A tryptophan sits in a loop of this target, with an arginine on either side. A binder here has to cover a broad aromatic ring while also dealing with two positive charges. The target is UPF0235 protein EYN46_00665, an archaeal protein, and the binder is a 78-residue minibinder.

Target sequence: MGEENPLDGITACLQKSLDDVVIIALEVRPNSSRDAITGINRWRSRLQVSVKAQAQKGAANRAVEKIIAVLLNINQSAVSITQGLTSRQKMLRIDGIGVDMVVERLSSVLKR

Starting binder sequence: SNEGYLEERRRIYEEFRRYMRQLLRMERETLRRLREEGSEEAAEYLREIRRVMEEAIRTFKEEGFSEETVREIIEALQ

Predicted starting complex, target first:
Amino acid sequence: MGEENPLDGITACLQKSLDDVVIIALEVRPNSSRDAITGINRWRSRLQVSVKAQAQKGAANRAVEKIIAVLLNINQSAVSITQGLTSRQKMLRIDGIGVDMVVERLSSVLKR
Amino acid sequence: SNEGYLEERRRIYEEFRRYMRQLLRMERETLRRLREEGSEEAAEYLREIRRVMEEAIRTFKEEGFSEETVREIIEALQ
Repeated sequence: MGEENPLDGITACLQKSLDDVVIIALEVRPNSSRDAITGINRWRSRLQVSVKAQAQKGAANRAVEKIIAVLLNINQSAVSITQGLTSRQKMLRIDGIGVDMVVERLSSVLKR
Repeated sequence: SNEGYLEERRRIYEEFRRYMRQLLRMERETLRRLREEGSEEAAEYLREIRRVMEEAIRTFKEEGFSEETVREIIEALQ
């Protein structure tokens, strides 16, 4: 999926898992001017997310989880960071939504 | 840590080089098809490949790599 088409953006950042679990590879920038999904790093296959929060223990992670939940219109309890808790490179888990829907909503937010 | 930092920078360099190699191969193939067929589809695809290459170069430099490093990588891949 990811490396076979270097022009792919959003789908390269995603893993589909069994039981309607989607994993997103993230690149997070703390200390930013806004909370937003800002783009795609295609060659690293990571969704770029900026947060105002400092890289405090837990604060940036909660801000990221909230941004994703709000922008994808899903319950925040369905969104959690599972890897990279102290790293700019994180893995985020989403329960209860299909990968096609995640792609659709991210495409809308990023507006090509 | 200094060792972890250097290892991460090596990984970033290798990921970028591998990605650019793939794009440059695609660019060469698309240019050949454009010369042979002249299709608007091939022309549009070439523009997209080039836009993506420009974006990759920009984000690579944001990771702290110099313009000279970019030139060296691209020259070595051609």

The tryptophan is the target's Trp43, and its neighbours are Arg42 and Arg44. In the starting design, Ile12, Glu15 and Phe16 on the binder's helix 1 lie against Trp43, joined by Phe60 from helix 2, while Thr59 hydrogen-bonds to it. Glu8 and Glu15 form salt bridges with Arg44, and Glu62 pairs with the target's Arg29. Further along, Tyr19, Leu23 and Met26 cover the target's Pro6, with Met26 also reaching Leu7.

Every structure and outcome below is a model's prediction; no experiment has tested any of them. Each design is compared with the current lead, the best design so far.

### Design 1: Glu63→Leu

Residue 63 is on the binder's helix 2. In the starting design, its glutamate sits close to the target's Glu27, two like charges side by side. The change swaps that charge for a greasy side chain.

The modelled interface deteriorates sharply, and the starting design remains the current lead. The model finds no placement it trusts for the complex, so Leu63 has no contacts to interpret. Removing a repulsion evidently isn't enough; leucine may simply suit these polar surroundings poorly.

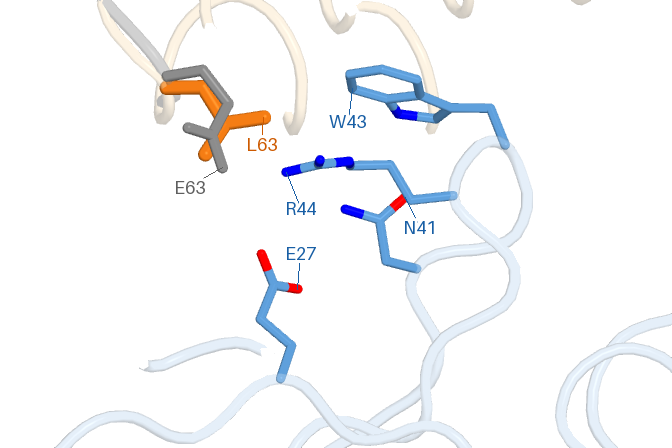
Glu63→Leu, laid onto the earlier design's pose, near Glu27, Asn41, Trp43 and Arg44 (old side chain gray, new one orange, target residues blue). In every panel, a dashed line is a polar contact in that particular model; only those that persist from model to model count as bonds in the text.

### Design 2: Ala56→Leu

Ala56, also on helix 2, only grazes the target's Trp43. The change keeps the position hydrophobic but makes the side chain larger.

This design is predicted to bind better and becomes the current lead. Leu56 now rests against Arg42 and Trp43, probably because it has more hydrophobic surface to offer. Elsewhere, the binder's Arg11 gains a hydrogen bond to the backbone of Trp43, and Glu55 reaches Gly39 and the backbone of Ile40. In exchange, Glu15 loses its salt bridge with Arg44, Ile12 its contact with Arg44, and Tyr19 its hydrogen bond to the Pro6 backbone.

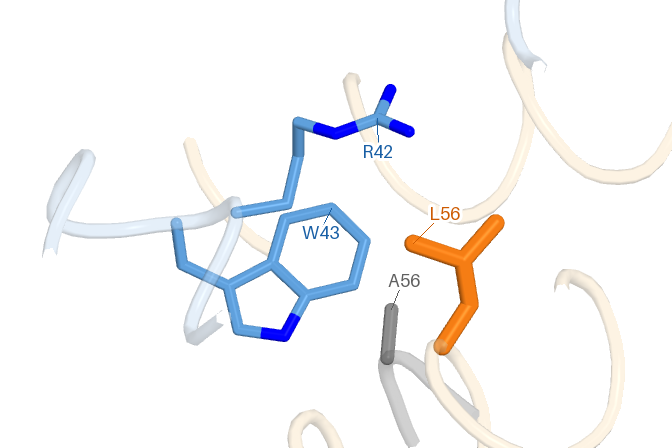
Ala56→Leu beside the target's Arg42 and Trp43.

### Design 3: Gln22→Arg

Gln22 on helix 1 hydrogen-bonds to the target's Glu3 and lies against Glu3 and Pro6. The change brings a longer, positively charged side chain to an acidic stretch of the target.

Computed binding goes down, so the current lead stays. Arg22 still covers Pro6 and hydrogen-bonds to the backbone of Glu3 and Glu4. Some contacts vanish on helix 2: Thr59 with Asn41, and Glu63 with Arg44. The local contacts look reasonable for arginine, so they don't explain the drop.

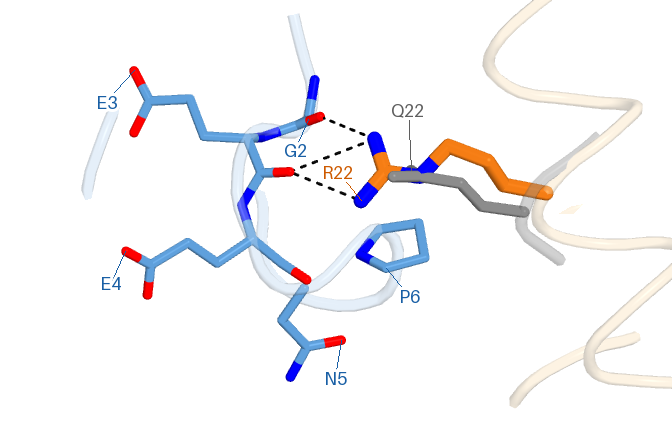
Gln22→Arg near the target's Gly2, Glu3, Glu4, Asn5 and Pro6.

### Design 4: Glu55→Ile

In the current lead, Glu55 lies along the target's Gly39 and Ile40 and hydrogen-bonds to the backbone of Ile40. The change puts a hydrophobic side chain there.

By the score this design is far inferior, and the lead is unchanged. No reliable pose emerges, which leaves the new contacts unknown. A likely factor is that isoleucine's side chain cannot form the hydrogen bond that glutamate makes.

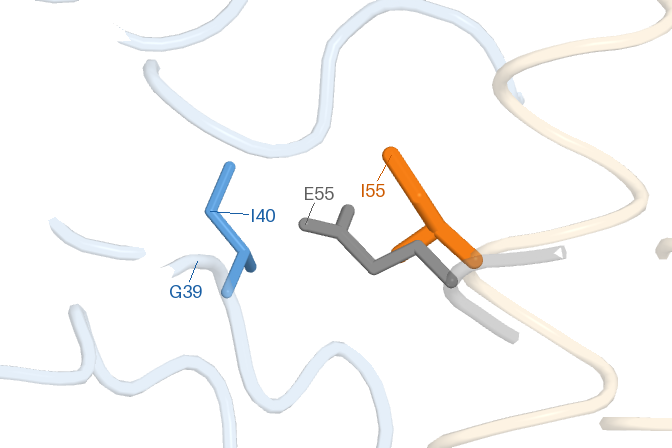
Glu55→Ile beside the target's Gly39 and Ile40.

### Design 5: Leu56→Ser

This change returns to position 56, where Leu56 covers Arg42 and Trp43, and replaces it with a small, polar residue.

The modelled interface deteriorates greatly; Leu56 stays in the lead. Ser56 scarcely reaches Trp43, and the whole binder shifts. Ile12 and Glu15 recover their contacts with Arg44, and Tyr19 its hydrogen bond to the Pro6 backbone, but Arg11, Leu23 and Glu55 each lose a contact. Serine probably offers too little hydrophobic surface beside the tryptophan.

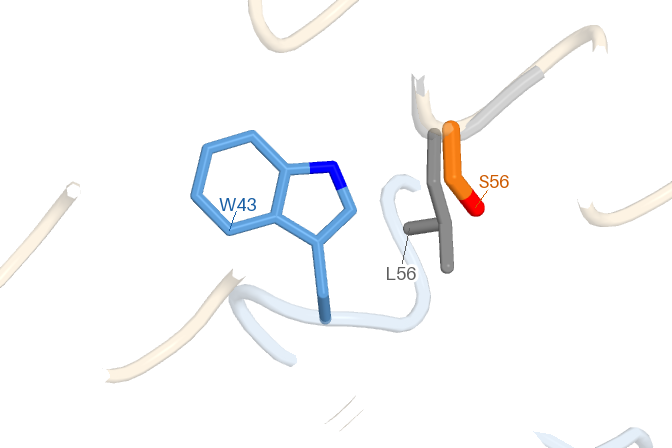
Leu56→Ser near the target's Trp43, with the old binder laid onto the new pose.

### Design 6: Met26→Ile

Met26 on helix 1 nestles against the target's Pro6 and Leu7. The change trades one hydrophobic side chain for another that is shorter and branched.

This design is predicted to bind much worse and is set aside. The model gives no dependable position for Ile26. Since both residues are hydrophobic, greasiness alone can't account for the result; the difference in shape may matter.

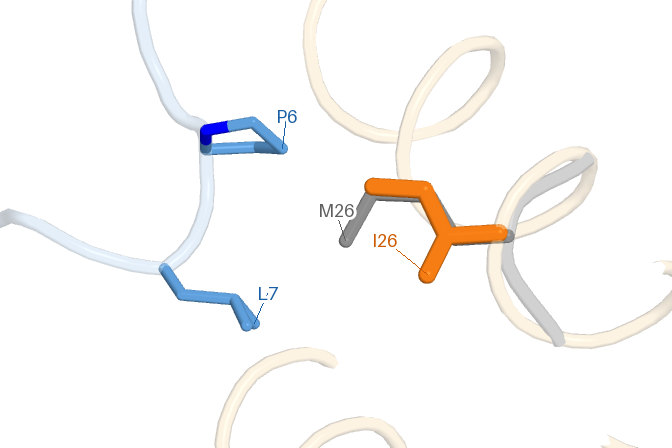
Met26→Ile, laid onto the earlier design's pose, near the target's Pro6 and Leu7.

### Design 7: Tyr19→Phe/Thr59→Asp

Two changes arrive together. Tyr19 covers Pro6, Arg42 and Trp43 and hydrogen-bonds to Arg42; phenylalanine keeps the ring but drops the hydroxyl. Thr59 touches Asn41 and hydrogen-bonds to Trp43; aspartate adds a negative charge.

Computed binding falls a long way, and the current lead holds. Neither new residue can be placed with confidence. The lost hydroxyl or the added charge could be responsible, but this pair can't separate them.

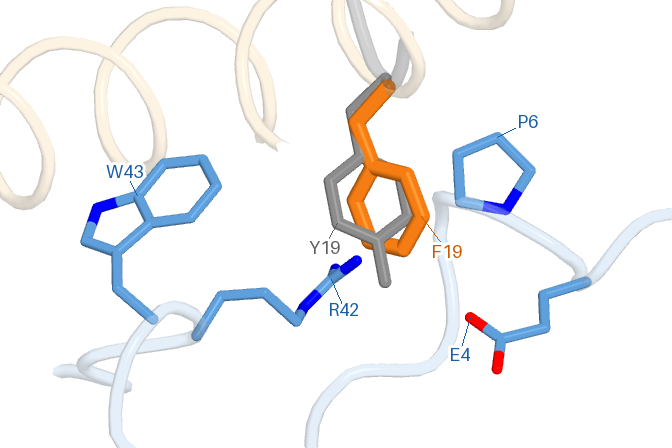
Tyr19→Phe, laid onto the earlier design's pose, near the target's Glu4, Pro6, Arg42 and Trp43.

### Design 8: Arg18→Asn

Arg18 is on helix 1 and has no lasting contact with the target. The change shortens the side chain and removes its positive charge.

The design is far inferior by the score, so Arg18 remains. The predicted complex is too uncertain to show what Asn18 does. With no old contact to lose, the interface offers no explanation.

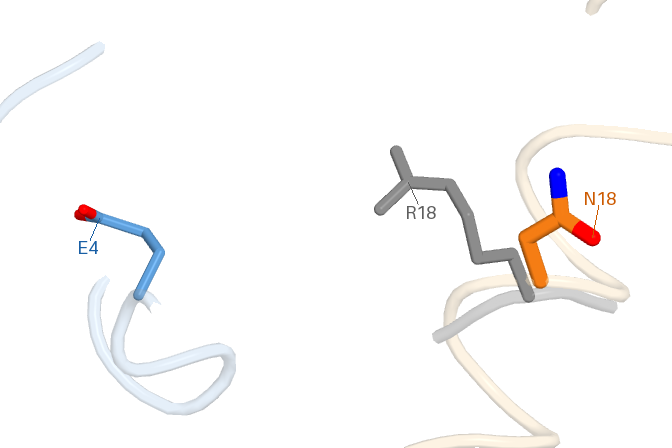
Arg18→Asn, with the target's Glu4 drawn.

### Design 9: Glu62→Tyr

Glu62 on helix 2 has mixed company: a salt bridge with the target's Arg29, a hydrogen bond to Gln48, and the like charge of Glu27 nearby. The change substitutes a large, neutral aromatic residue.

The modelled interface becomes much worse, and the lead doesn't move. Tyr62 does find partners, resting on Glu27 and hydrogen-bonding to Arg88. Being neutral, however, it can't replace the salt bridge with Arg29, a plausible reason for the loss.

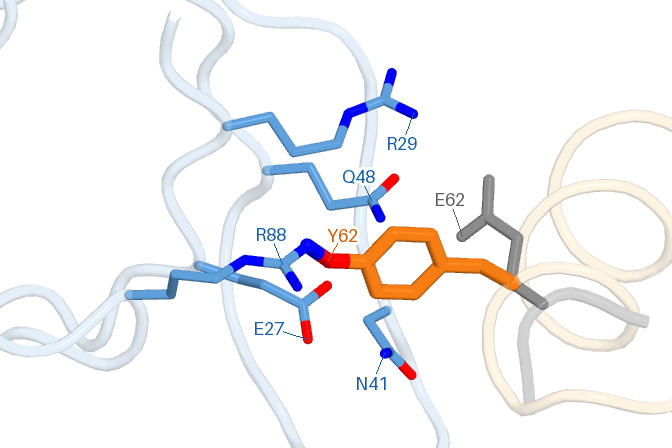
Glu62→Tyr near the target's Glu27, Arg29, Asn41, Gln48 and Arg88.

### Design 10: Glu7→Arg/Ile74→Leu

Neither position has a steady contact with the target. Glu7 is on helix 1, where the change reverses its charge; Ile74 is on helix 3, where one hydrophobic residue replaces another of similar size.

The pair is predicted to bind better, and both changes enter the current lead. Arg7 and Leu74 still make no steady target contact. The contacts therefore don't explain the gain, nor can it be assigned to either change.

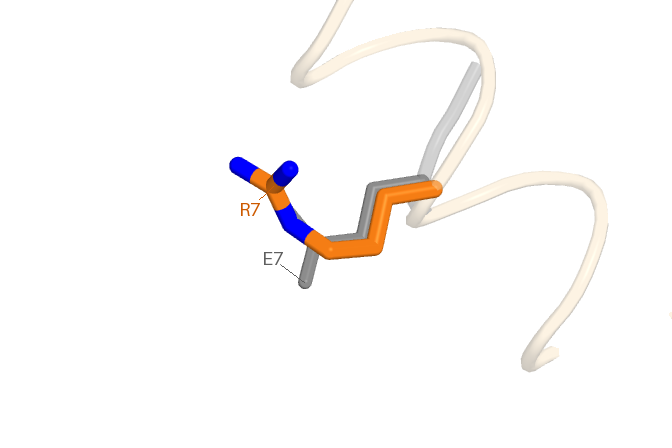
Glu7→Arg, with no target residue close enough to be drawn.

### Design 11: Glu15→Trp

Glu15 on helix 1 lies against the target's Trp43. The change replaces it with a tryptophan, setting up a possible meeting of two aromatic rings.

Computed binding goes down steeply, leaving the lead as it was. The model doesn't commit to a pose, so no such meeting can be confirmed. The much bulkier side chain may be hard to fit here.

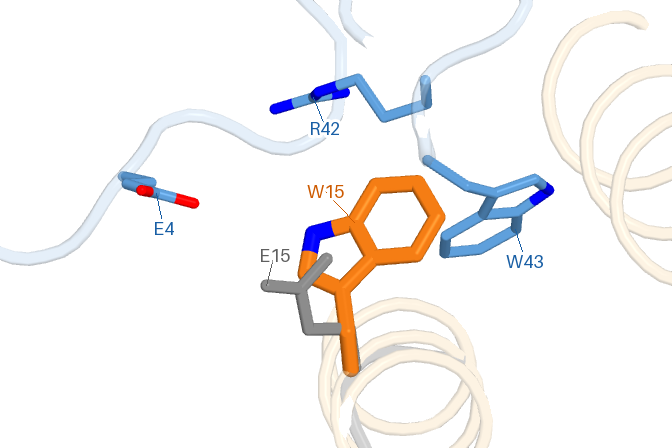
Glu15→Trp, laid onto the earlier design's pose, near the target's Glu4, Arg42 and Trp43.

### Design 12: Ile12→Tyr

One turn earlier on helix 1, Ile12 also covers Trp43. The change makes this residue larger, aromatic and partly polar.

The result is a far worse predicted interface, and Ile12 is kept. Where Tyr12 would go remains unclear. Size is again a reasonable suspect, though the missing pose prevents a firmer reading.

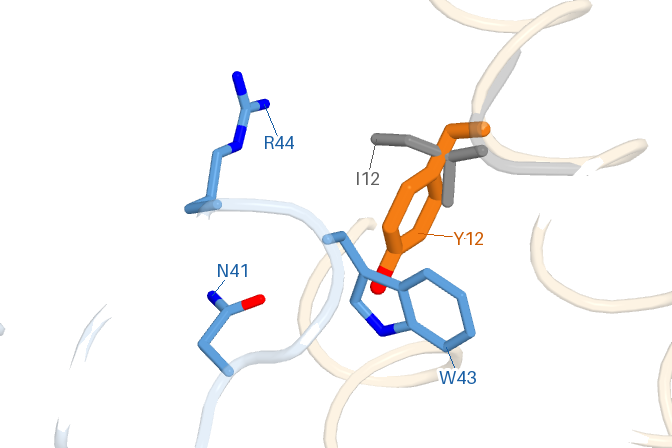
Ile12→Tyr, laid onto the earlier design's pose, near the target's Asn41, Trp43 and Arg44.

### Design 13: Arg51→Lys/Glu63→Ile

Both residues are on helix 2. Arg51 hydrogen-bonds to the backbone of the target's Leu110, and lysine would keep its positive charge. In the current lead, Glu63 has a salt bridge with Arg44, a hydrogen bond to Asn41 and contact with Trp43; isoleucine is uncharged.

This design is predicted to bind far worse, and neither change is carried forward. No trustworthy contacts appear for either residue. Isoleucine can't form the salt bridge with Arg44, but the contribution of Lys51 remains unknown.

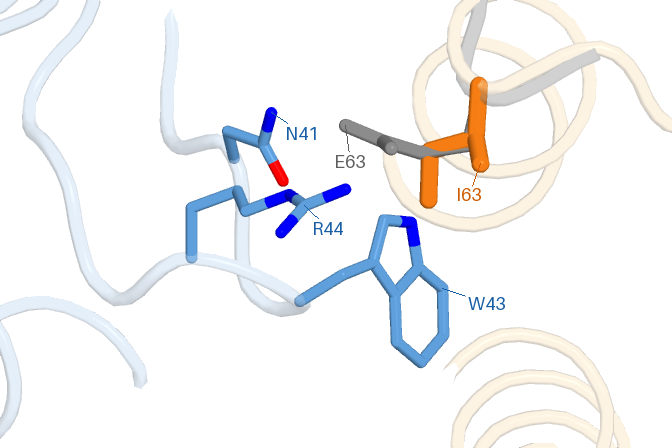
Glu63→Ile, laid onto the earlier design's pose, near the target's Asn41, Trp43 and Arg44.

### Design 14: Arg11→Ile/Tyr19→Asp

Arg11 hydrogen-bonds to the backbone of Trp43. Tyr19 covers Pro6, Arg42 and Trp43 and hydrogen-bonds to Glu4 and Arg42. The changes make the first residue hydrophobic and the second small and acidic.

By the score the pair is much inferior, and the lead stands. The complex can't be modelled with confidence. Isoleucine's side chain can't hydrogen-bond and aspartate has no aromatic ring, so either loss might contribute.

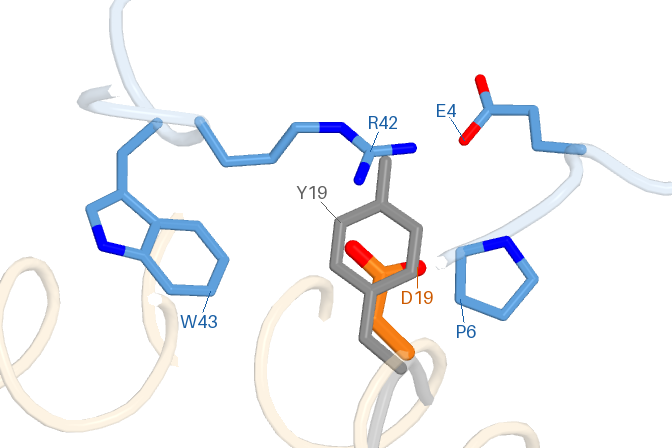
Tyr19→Asp, laid onto the earlier design's pose, near the target's Glu4, Pro6, Arg42 and Trp43.

### Design 15: Leu23→Met/Glu63→Pro

Leu23 on helix 1 touches Pro6, and methionine would keep that position hydrophobic. Glu63 again brings its salt bridge with Arg44, its hydrogen bond to Asn41 and its contact with Trp43; here it becomes proline.

The modelled interface deteriorates badly, so both original residues stay. Neither replacement has a settled position. Proline has no charge to offer Arg44, a likely handicap, but the share due to Met23 is untested.

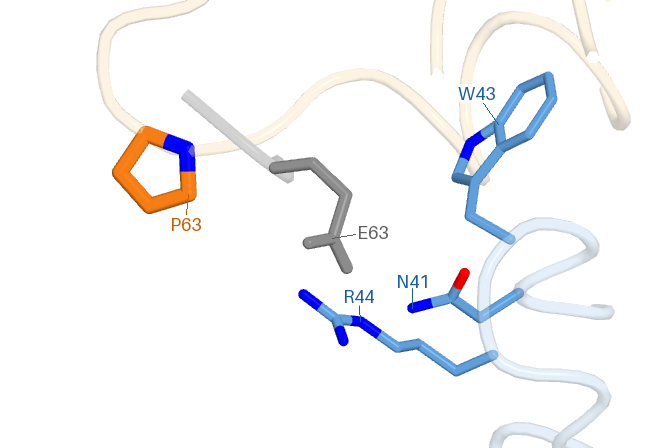
Glu63→Pro, laid onto the earlier design's pose, near the target's Asn41, Trp43 and Arg44.

### Design 16: Gln22→Arg

The change from design 3 returns, now in a lead that carries Arg7 and Leu74. In this setting Gln22 touches only Pro6.

This time the modelled interface improves, and Arg22 joins the current lead. It keeps contact with Pro6 and hydrogen-bonds to the backbone of Gly2 and Glu3. Tyr19 gains contact with Met1 and a hydrogen bond to the Pro6 backbone, and Val52 gains contact with Arg42, while Leu23 lets go of Pro6. The added hydrogen bonds may help, but the dependence on background isn't explained.

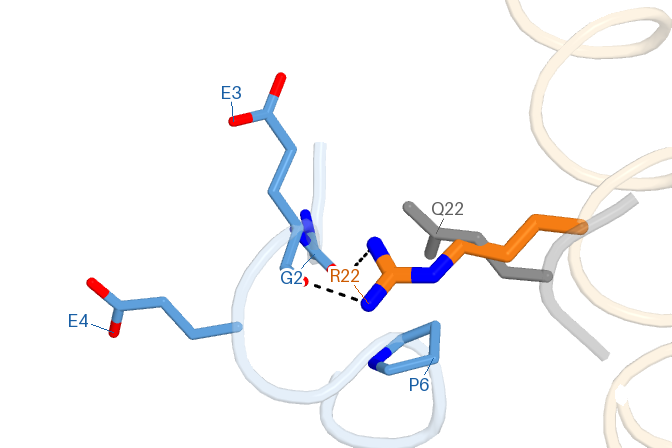
Gln22→Arg near the target's Gly2, Glu3, Glu4 and Pro6.

### Design 17: Glu8→Gln/Glu55→Gln

Glu8 forms a salt bridge with Arg44. Glu55 forms one with Arg42, touches Gly39 and Ile40, and hydrogen-bonds to the Ile40 backbone. Both changes remove the negative charge while nearly preserving size.

Computed binding drops markedly, and both glutamates remain. Gln8 still hydrogen-bonds to Arg44, and Gln55 keeps its contacts with Gly39 and Ile40. What disappears is the charge pairing with the two arginines, a likely cause, though the pair doesn't show which loss matters more.

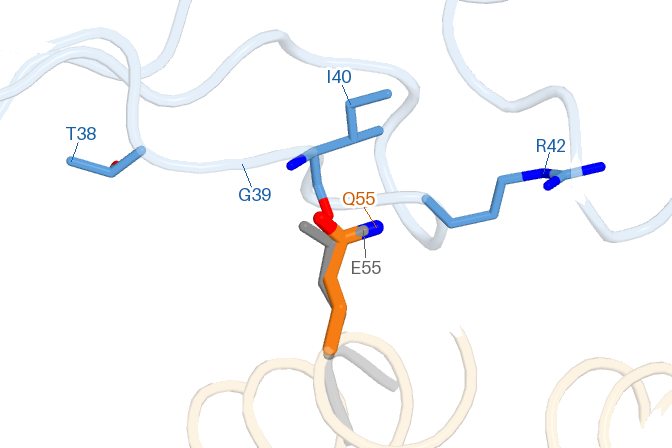
Glu55→Gln near the target's Thr38, Gly39, Ile40 and Arg42.

### Design 18: Arg51→Trp

In the current lead, Arg51 makes only slight contact with the target's Leu110 and Lys111. The change brings in a bulky, uncharged aromatic side chain.

The design is predicted to bind far worse and is not adopted. The model can't say where Trp51 rests. The contacts given up are too slight to explain so large a drop.

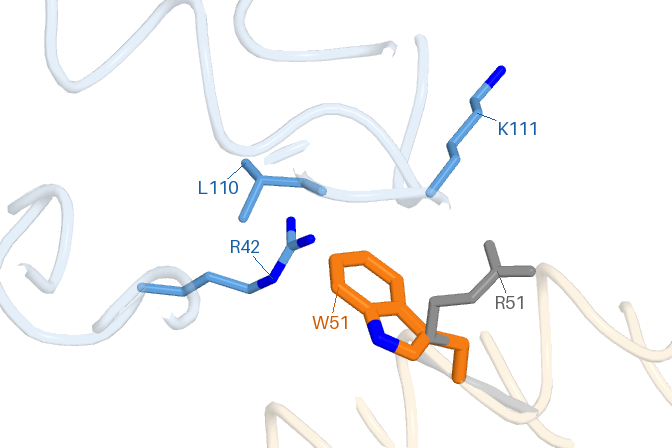
Arg51→Trp, laid onto the earlier design's pose, near the target's Arg42, Leu110 and Lys111.

### Design 19: Met26→Lys

Met26 still lies against Pro6 and Leu7. This change keeps a long side chain but gives it a positive charge.

The score puts this design far below the lead, and Met26 stays. No confident arrangement of the complex is found. A charge is probably a poor match for the hydrophobic surface of Pro6 and Leu7.

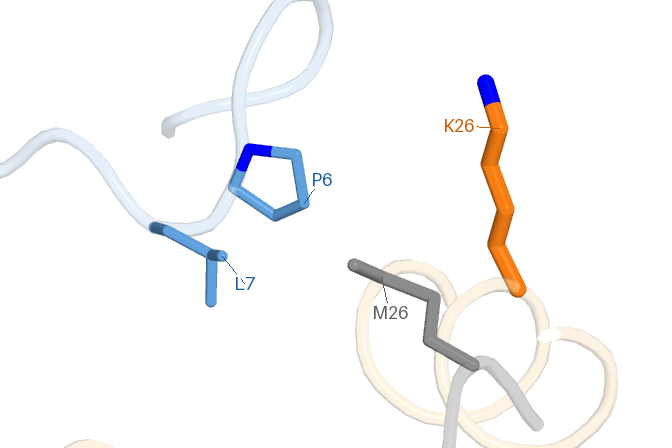
Met26→Lys, laid onto the earlier design's pose, near the target's Pro6 and Leu7.

### The final design

The best design is the one reached in design 16. It carries Glu7→Arg, Gln22→Arg, Ala56→Leu and Ile74→Leu, and is predicted to bind far better than the start.

Final binder sequence: SNEGYLRERRRIYEEFRRYMRRLLRMERETLRRLREEGSEEAAEYLREIRRVMEELIRTFKEEGFSEETVREILEALQ

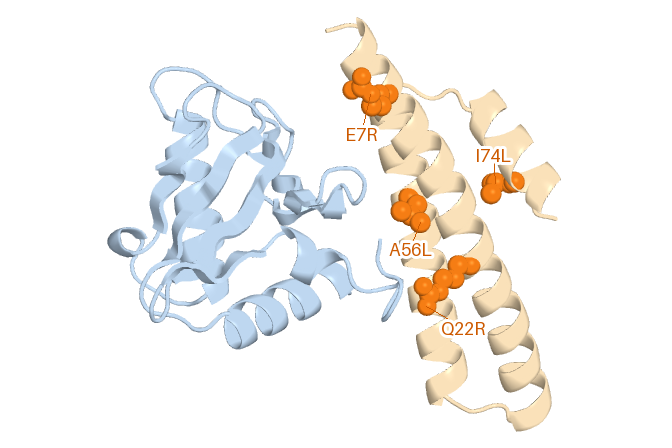
The whole final complex, target pale blue and binder pale orange, with the side chains that differ from the start as orange spheres.

### What this target wants from a binder

The predictions favor a hydrophobic cover over Trp43, edged with negative charge. Ile12, Phe16, Leu56 and Phe60 supply much of the cover. At position 56, leucine outscores both alanine and serine, which favors a mid-sized hydrophobic residue. Bigger is not always better: tyrosine at 12 and tryptophan at 15 both score far worse. Phe16 and Phe60 are never varied, so their importance is inferred from contacts alone.

Around that cover, glutamates suit the target's arginines. Glu62 faces Arg29, Glu63 and Glu8 face Arg44, and Glu55 faces Arg42 while also bonding to the Ile40 backbone. Single changes support keeping glutamate at 55, 62 and 63; the evidence at 8 comes only from a paired change. Hydrophobic replacements at 55 and 63 are best avoided.

At the Pro6 and Leu7 end, methionine at 26 is favored over both isoleucine and lysine. Tyr19 combines a ring with hydrogen bonding, but its two replacements were each tested alongside another change, so its value is likely rather than isolated. Arginine at 22 can reach the backbone of the target's first residues, yet its benefit depends on the rest of the binder.

Finally, contacts don't tell the whole story. Replacing Arg18 is predicted to be costly despite its lack of a steady contact, while the paired changes at 7 and 74 help without touching the target. Positions away from the interface deserve the same caution as those within it.